# Mutating a nanobody against a CpXC domain-containing protein

The target, a CpXC domain-containing protein from Acidobacteriota: MALDERDFFISRNDTRSDRLTCPRCKRVNEYQMRWVVRTRKDRIPPGADERDRALFAKLRDYMIRVDDSVTCKTCGKKFDIPSQHSLVFLQT

The starting nanobody: QVQLQESGGGLVQPGGSLRLSCAASGTSFVLYDLGWYRQAPGKERELVASIGLFGSAKYAESVEGRFTISRDNVKNTLYLQMNSLKPEDTAMYYCRDEITDSWGQGTQVTVSS

Co-folded model of the target and the binder:
């Protein structure tokens, strides 16, 4: 591979509202979460080799939540966000 | 909070092999954008290998062909297989999550006769 996988994407920061249940007090509140959004470039960057071109053809847009914990707005308990919700592939 | 813990370092003779592991913990942590870095005494920390979300790996020239980065998403573990070790590979080795900019505490690799 001549290029890093990240060279195939445009990255931007995004903030989204997530509703989470506190494990201590059971209240549901909204929290502003930081996300990194990665959109595949329209064209493969210069310097790509054969393996880079094969990879580029199969890439999908996605986003990843950066925050992994919050402090409950009701009771003050700091709790972790379940990891199964931290990666979202975006429809093309 | 993402927590990273390296293991598998040690003392080895030149030409030997070691396998480093980086265990990730935290309920929101997944191994998306990961790398191994190393720092020898008196030198700056340098990238050794990285692996992307789609499994593509990139290596520093000094380790290409000798080291292999891999990931086990079921175990949330990053690996670095180090073969044909040289004294120049002596360093503290760190894993890093590029998304959260989180580092482990490091594991020492010493290559000497």
């Amino acid at each position: 591979m001549a290029l890093d996988e990240r060279d195939f994407f445009i990255s931007r920061n995004d903030t989204r509202s997530d509703r989470l249940t506190c494990p201590r007090c059971k209240r549901v509140n909204e929290y502003q979460m930081r996300w990194v959004v990665r959109t595949r470039k329209d064209r493969i960057p210069p310097g790509a080799d054969e393996r880079d071109r094969a990879l580029f053809a199969k890439l999908r847009d996605y986003m990843i939540r950066v925050d992994d914990s919050v402090t409950c707005k009701t009771c003050g308990k700091k709790f972790d966000i379940p990891s199964q919700h931290s990666l979202v592939f975006l429809q093309t | 909070q993402v927590q990273l813990q390296e293991s598998g370092g040690g003392l080895v003779q030149p030409g030997g092999s070691l396998r480093l592991s980086c265990a990730a913990s935290g309920t929101s942590f997944v191994l998306y954008d990961l790398g191994w870095y190393r720092q020898a005494p008196g030198k700056e920390r340098e990238l050794v290998a990285s692996i992307g979300l789609f499994g593509s790996a990139k290596y520093a020239e000094s380790v290409e062909g000798r080291f292999t980065i891999s990931r086990d998403n079921v175990k949330n573990t990053l690996y670095l297989q180090m073969n044909s070790l040289k004294p120049e590979d002596t360093a503290m080795y760190y894993c890093r999550d590029e998304i959260t900019d989180s580092w482990g505490q490091g594991t020492q690799v010493t290559v000497s006769s």

The target's site combines a hydrophobic patch (Phe9, Leu59, Tyr62, Ile64, Leu87, Phe89) with charged residues, including Asp4, Glu5, Arg6, Arg38 and Asp68. Every structure and effect reported here is computed, not measured.

Numbering runs sequentially along each chain, without an antibody scheme. Mutations are always in the binder, and each round builds on the running best.

## Round 1: phenylalanine 54 to lysine

Q: Which way, if any, does this CDR2 mutation move predicted binding?

A: Sharply downward, in the prediction. Phe54 rests against the target's Glu5, Phe9, Leu59, Arg60, Tyr62 and Phe89. The lysine variant has no reliable pose, plausibly because a charge suits this largely oily pocket poorly.

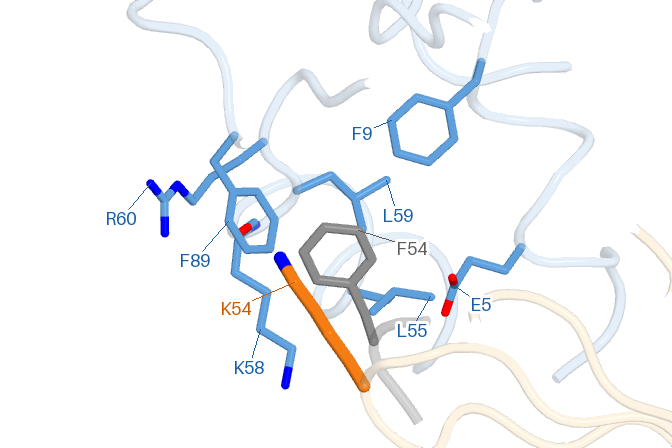
Phenylalanine 54 (gray) to lysine (orange), overlaid on the earlier pose, with target residues including Phe9, Leu59 and Phe89 in blue. In every panel, a dashed line is a polar contact in that particular model; a bond that most other predictions lack is treated as absent in the text.

## Round 2: phenylalanine 54 to glycine

Q: Is this variant expected to bind less well than the running best?

A: Yes, weaker binding is predicted, though the drop is smaller than with lysine. No dependable pose emerges, but removing the ring presumably leaves the pocket empty.

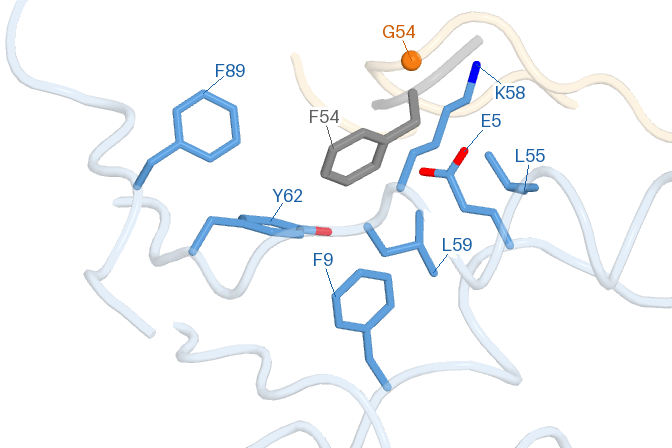
Phenylalanine 54 to glycine, overlaid on the earlier pose, near target Phe9, Tyr62 and Phe89.

## Round 3: serine 28 to tryptophan, leucine 53 to tryptophan, glutamate 98 to aspartate

Q: What happens to computed binding strength?

A: Predicted strength falls steeply. Ser28 hydrogen-bonds to the backbone of target Asp68, Leu53 nestles against target Tyr62, Leu87 and Phe89, and Glu98 forms a salt bridge with target Arg6. The variant cannot be placed confidently; crowding or a shorter acid could be responsible.

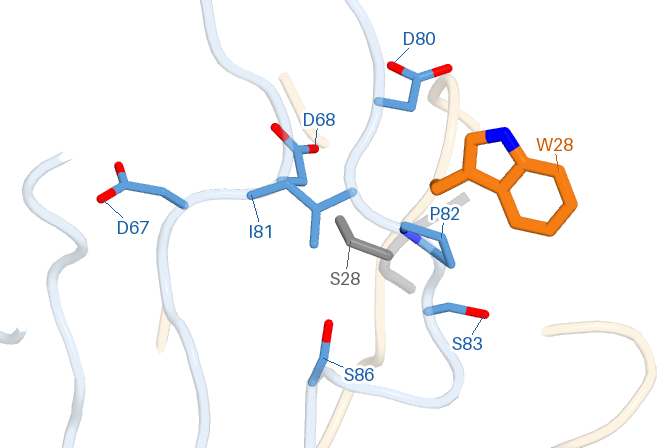
Serine 28 to tryptophan, near target Asp68 and Ser83.

## Round 4: serine 28 to aspartate, glycine 52 to leucine, glutamate 98 to isoleucine

Q: Is this variant predicted to improve on the running best?

A: No, it is a step backward, and its pose is uncertain. Isoleucine cannot keep the salt bridge to target Arg6, aspartate may repel target Asp68, and leucine adds bulk where Gly52 grazes target Glu5.

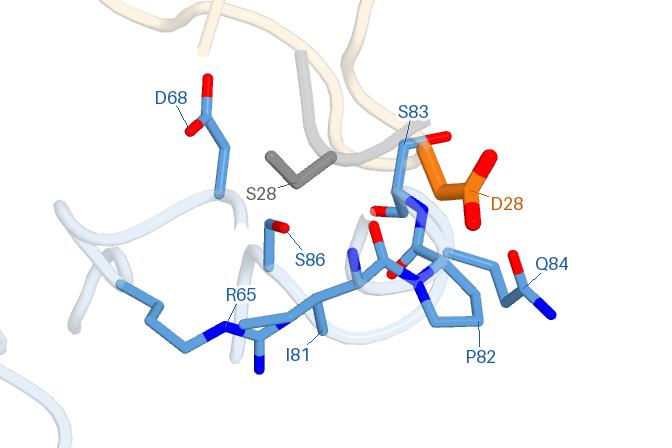
Serine 28 to aspartate, overlaid on the earlier pose, near target Asp68 and Ser83.

## Round 5: lysine 58 to tryptophan

Q: In what direction does this mutation shift predicted binding?

A: Upward, as modelled. Trp58 keeps lysine's hydrogen bond to the backbone of target Ala2 and its contact with target Asp4, and adds packing against target Leu3. The broad ring probably offers more nonpolar surface. Elsewhere, binder Tyr32 gains a hydrogen bond to target Ser86. This becomes the running best.

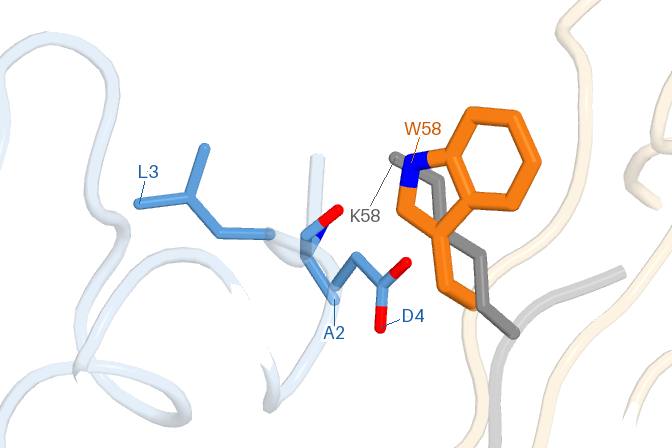
Lysine 58 to tryptophan, beside target Ala2, Leu3 and Asp4.

## Round 6: tyrosine 32 to glutamate, phenylalanine 54 to leucine, serine 56 to proline

Q: Is this combination expected to bind less well than the running best?

A: Yes, far weaker binding is predicted, with no trustworthy pose. The binder gives up its Phe54 ring, the Tyr32 ring that lies against target Ile64 and Leu87, and the Ser56 hydroxyl that bonds to target Glu5. Their effects cannot be separated.

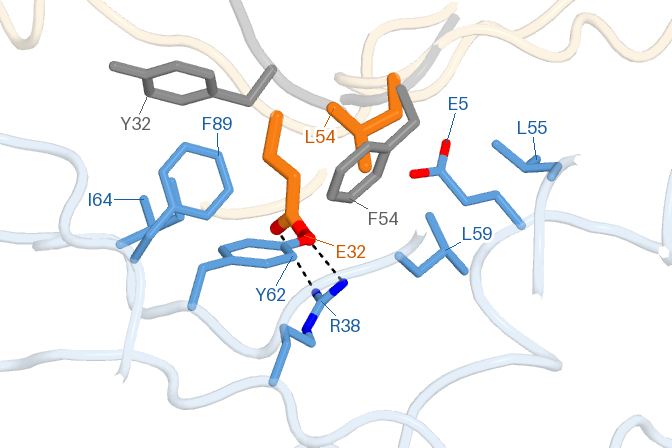
Phenylalanine 54 to leucine and tyrosine 32 to glutamate, near target Tyr62, Ile64 and Phe89.

## Round 7: phenylalanine 54 to isoleucine

Q: How does this affect predicted binding strength?

A: Computed strength decreases greatly. Ile54 packs only against target Leu55, losing the pocket contacts and the backbone hydrogen bond to target Glu5. Binder Tyr32 also loses its bond to target Ser86. Hydrophobicity alone seems insufficient: a branched chain may fit worse than no side chain at all.

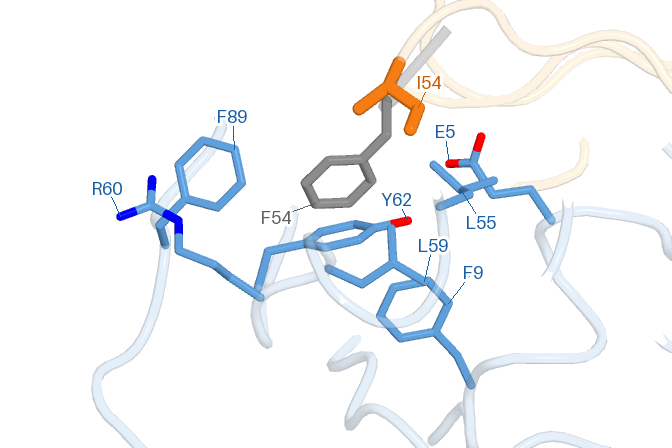
Phenylalanine 54 to isoleucine, near target Phe9, Leu55 and Leu59.

## Round 8: aspartate 33 to asparagine, leucine 53 to glutamine, alanine 57 to proline

Q: Does the prediction favor this variant?

A: No, it is a large step backward, and the pose is unresolved. Asparagine removes the charge pairing with target Arg38, and glutamine brings polarity to the hydrophobic patch. Ala57 has no consistent contact, though proline could distort its loop.

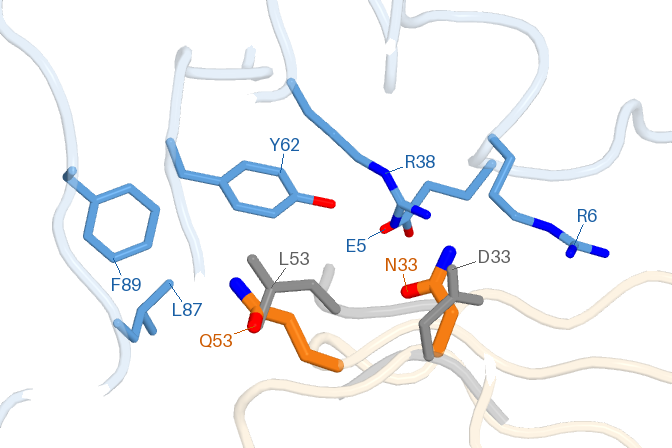
Aspartate 33 to asparagine and leucine 53 to glutamine, overlaid on the earlier pose, near target Arg38 and Tyr62.

## Round 9: phenylalanine 29 to lysine, serine 50 to glycine, leucine 53 to arginine

Q: Which way does modelled binding move?

A: Far downward, by prediction, with no settled pose. Phe29 only brushes target Ser83, but Ser50 supplies a hydrogen bond to target Asp4. Losing that bond could hurt, as could putting arginine on the hydrophobic patch.

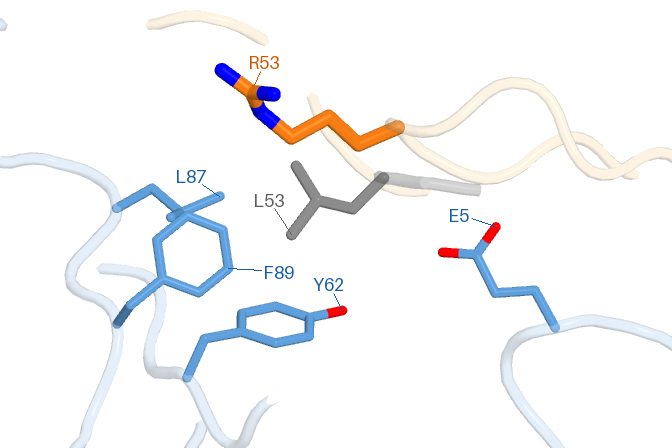
Leucine 53 to arginine, near target Tyr62, Leu87 and Phe89.

## Round 10: serine 28 to threonine, aspartate 33 to glutamate, glycine 55 to histidine

Q: Is this variant predicted to bind less well?

A: No, better binding is expected. Glu33 keeps the salt bridge to target Arg38 and trades packing against target Arg6 for a hydrogen bond to target Tyr62, perhaps through its longer reach. Thr28's backbone bonds to target Ser83, which serine only skimmed. His55, like glycine, hardly meets target Glu5.

Binder Phe29 and Ile99 gain contacts with target Asp68 and Val66 respectively, while binder Thr27 leaves target Asp80. No single mutation can claim the gain, and all three carry forward.

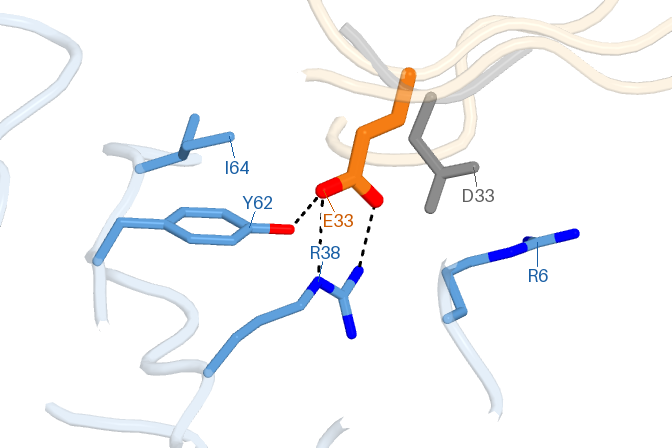
Aspartate 33 to glutamate, near target Arg6, Arg38 and Tyr62.

## Round 11: serine 56 to glycine, alanine 57 to threonine, isoleucine 99 to valine

Q: What is the impact on computed binding strength?

A: Predicted strength increases. Gly56 bonds to target Glu5 through its backbone, replacing serine's bond, and position 57 stays peripheral. Val99 keeps contact with target Ile64 and Val66 but loses target Val36, while binder Glu33 gains packing against target Arg38 and Ile64. These contacts single out no cause. All three mutations join the running best.

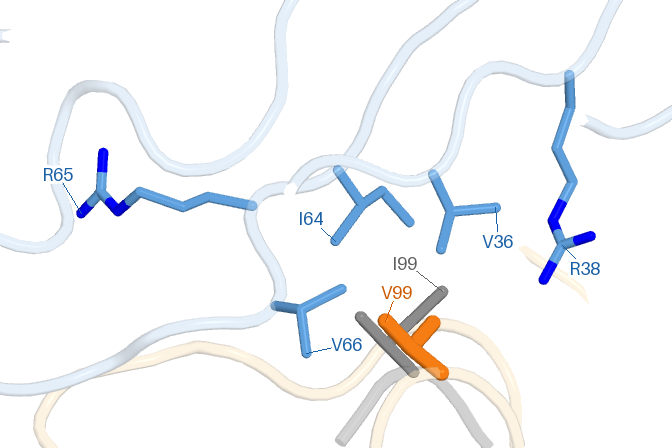
Isoleucine 99 to valine, near target Val36, Ile64 and Val66.

## Round 12: phenylalanine 29 to aspartate, glutamate 33 to tyrosine, glycine 52 to threonine

Q: Is an improvement predicted?

A: No, a major setback, without a credible pose. Phe29 now lies against the target's Asp67, Asp68, Ser83 and Ser86, where aspartate risks repulsion. Tyrosine forfeits the salt bridge to target Arg38, and threonine may crowd target Glu5.

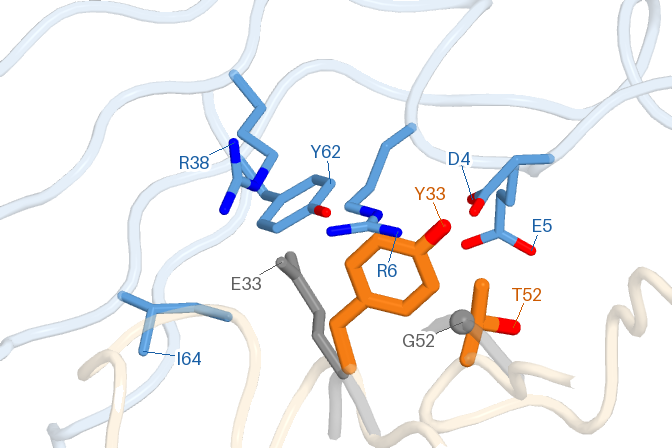
Glutamate 33 to tyrosine and glycine 52 to threonine, overlaid on the earlier pose, near target Glu5 and Arg38.

## Round 13: glutamate 33 to glycine, glycine 56 to threonine, threonine 57 to tyrosine

Q: Where do these mutations take predicted binding?

A: Steeply downward, as computed, and placement is uncertain. Glycine cannot supply Glu33's bonds to target Arg38 and Tyr62. The larger residues at 56 and 57 might also disturb the loop beside target Glu5.

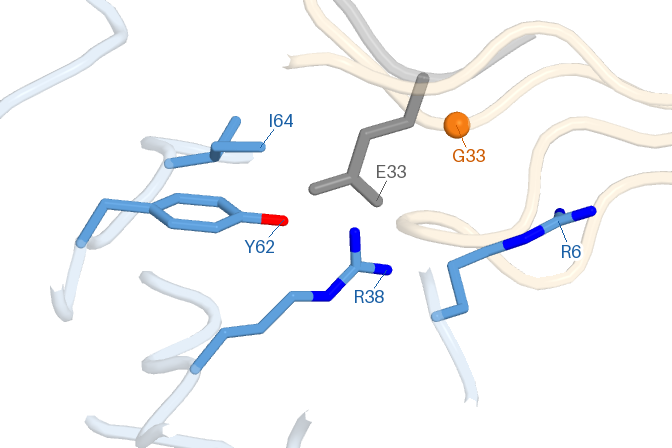
Glutamate 33 to glycine, near target Arg38, Tyr62 and Ile64.

## Round 14: threonine 27 to leucine, leucine 53 to serine, threonine 57 to asparagine

Q: Is this variant expected to bind less well?

A: Yes, a large loss is predicted, and no clear pose forms. Both threonines make only glancing contact, so removing Leu53 from the hydrophobic patch is the likeliest cause, though it is not tested alone.

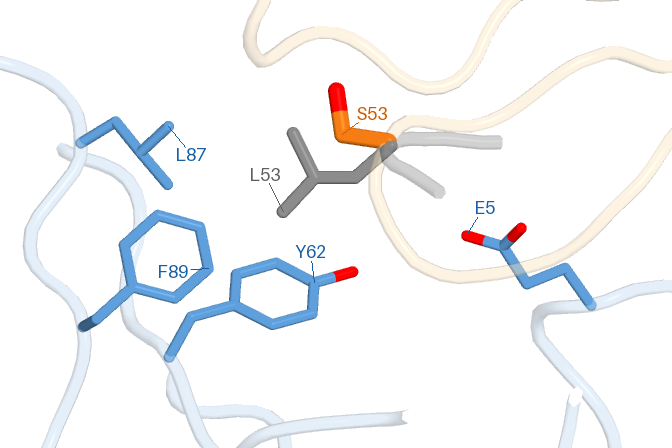
Leucine 53 to serine, overlaid on the earlier pose, near target Tyr62, Leu87 and Phe89.

## Round 15: phenylalanine 54 to tyrosine

Q: What does this do to predicted binding strength?

A: Modelled strength decreases. Tyr54 gains a hydrogen bond to the backbone of target Arg60 and contact with target Leu55, but stops packing against the target's Phe9, Arg60 and Phe89. The hydroxyl apparently shifts the ring. A new bond from binder Thr27 to target Asp68 does not compensate.

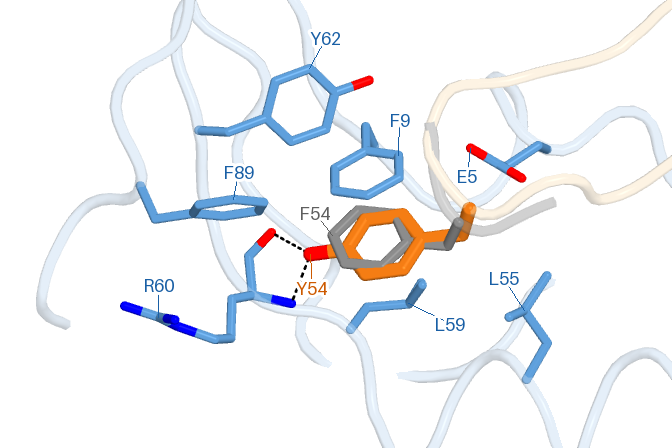
Phenylalanine 54 to tyrosine, near target Phe9, Arg60 and Phe89.

## Round 16: phenylalanine 54 to glutamine, glycine 56 to tyrosine, tryptophan 58 to phenylalanine

Q: Is this predicted to beat the running best?

A: No, it falls far behind. Gln54 bonds to the backbone of target Arg60 but packs only against target Leu59. Phe58 retains packing yet loses the bond to target Ala2. Tyr56 adds extensive contacts, including hydrogen bonds to target Leu3, Arg51 and Asp52, while binder Val2 and Val99 lose their holds on target Asp68 and Val66 respectively. New contacts seemingly cannot replace those surrendered.

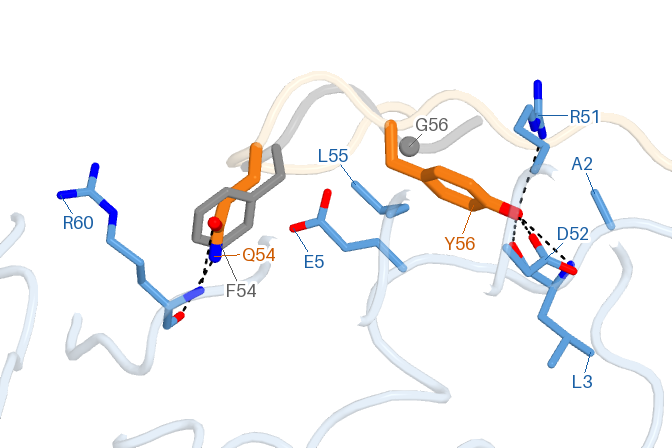
Phenylalanine 54 to glutamine and glycine 56 to tyrosine, near target Glu5, Arg51, Asp52 and Arg60.

## Round 17: glycine 26 to phenylalanine, threonine 28 to histidine, leucine 53 to isoleucine

Q: In what direction, if any, does computed binding move?

A: Downward, in the prediction. Phe26 reaches target Asp80, whereas glycine made little contact, and His28 keeps a backbone bond to target Ser83. Ile53 exchanges target Phe89 for target Ile64, and binder Glu33 shifts its packing from target Arg38 to target Arg6. Those rearrangements may outweigh the added contact.

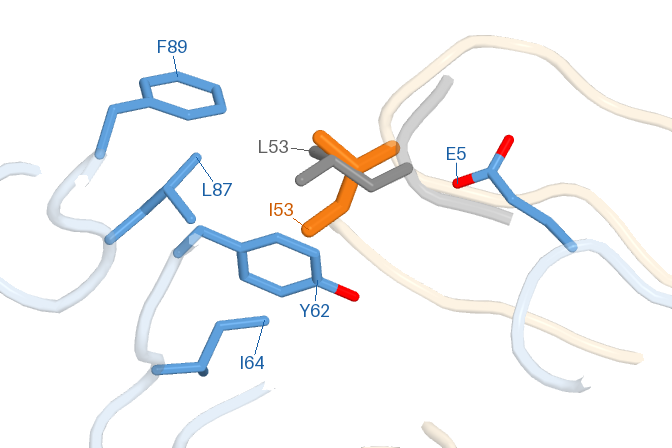
Leucine 53 to isoleucine, near target Tyr62, Ile64 and Phe89.

## The overall best

The round 11 design is predicted to bind far better than the start. It carries Thr28, Glu33, His55, Gly56, Thr57, Trp58 and Val99.

Its sequence: QVQLQESGGGLVQPGGSLRLSCAASGTTFVLYELGWYRQAPGKERELVASIGLFHGTWYAESVEGRFTISRDNVKNTLYLQMNSLKPEDTAMYYCRDEVTDSWGQGTQVTVSS

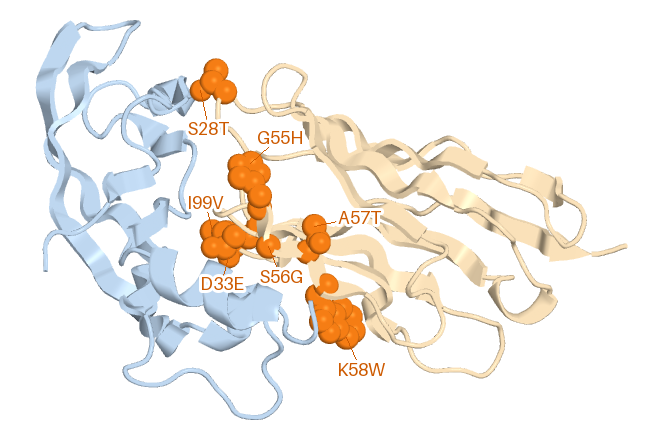
The final complex, with the target pale blue, the binder pale orange and side chains that differ from the start as orange spheres.

## What this target wants

The predictions favor phenylalanine at binder position 54, filling the pocket lined by target Phe9, Leu59, Tyr62 and Phe89. They also favor tryptophan at binder position 58, against target Leu3 and Asp4. Single mutations support both choices.

Combined mutations suggest, less firmly, that the binder should keep Leu53 on the hydrophobic patch, Glu33 facing target Arg38, and Glu98 facing target Arg6. The binder's aromatic Phe29 and Tyr32 and small hydrophobic Val99 extend the packing, while its CDR2 backbone holds target Glu5.

The predictions argue against replacing binder Phe54, even with tyrosine, and caution against polar or oversized residues at binder position 53, bulk at 52 or 56, and removing the acid at 33 or 98.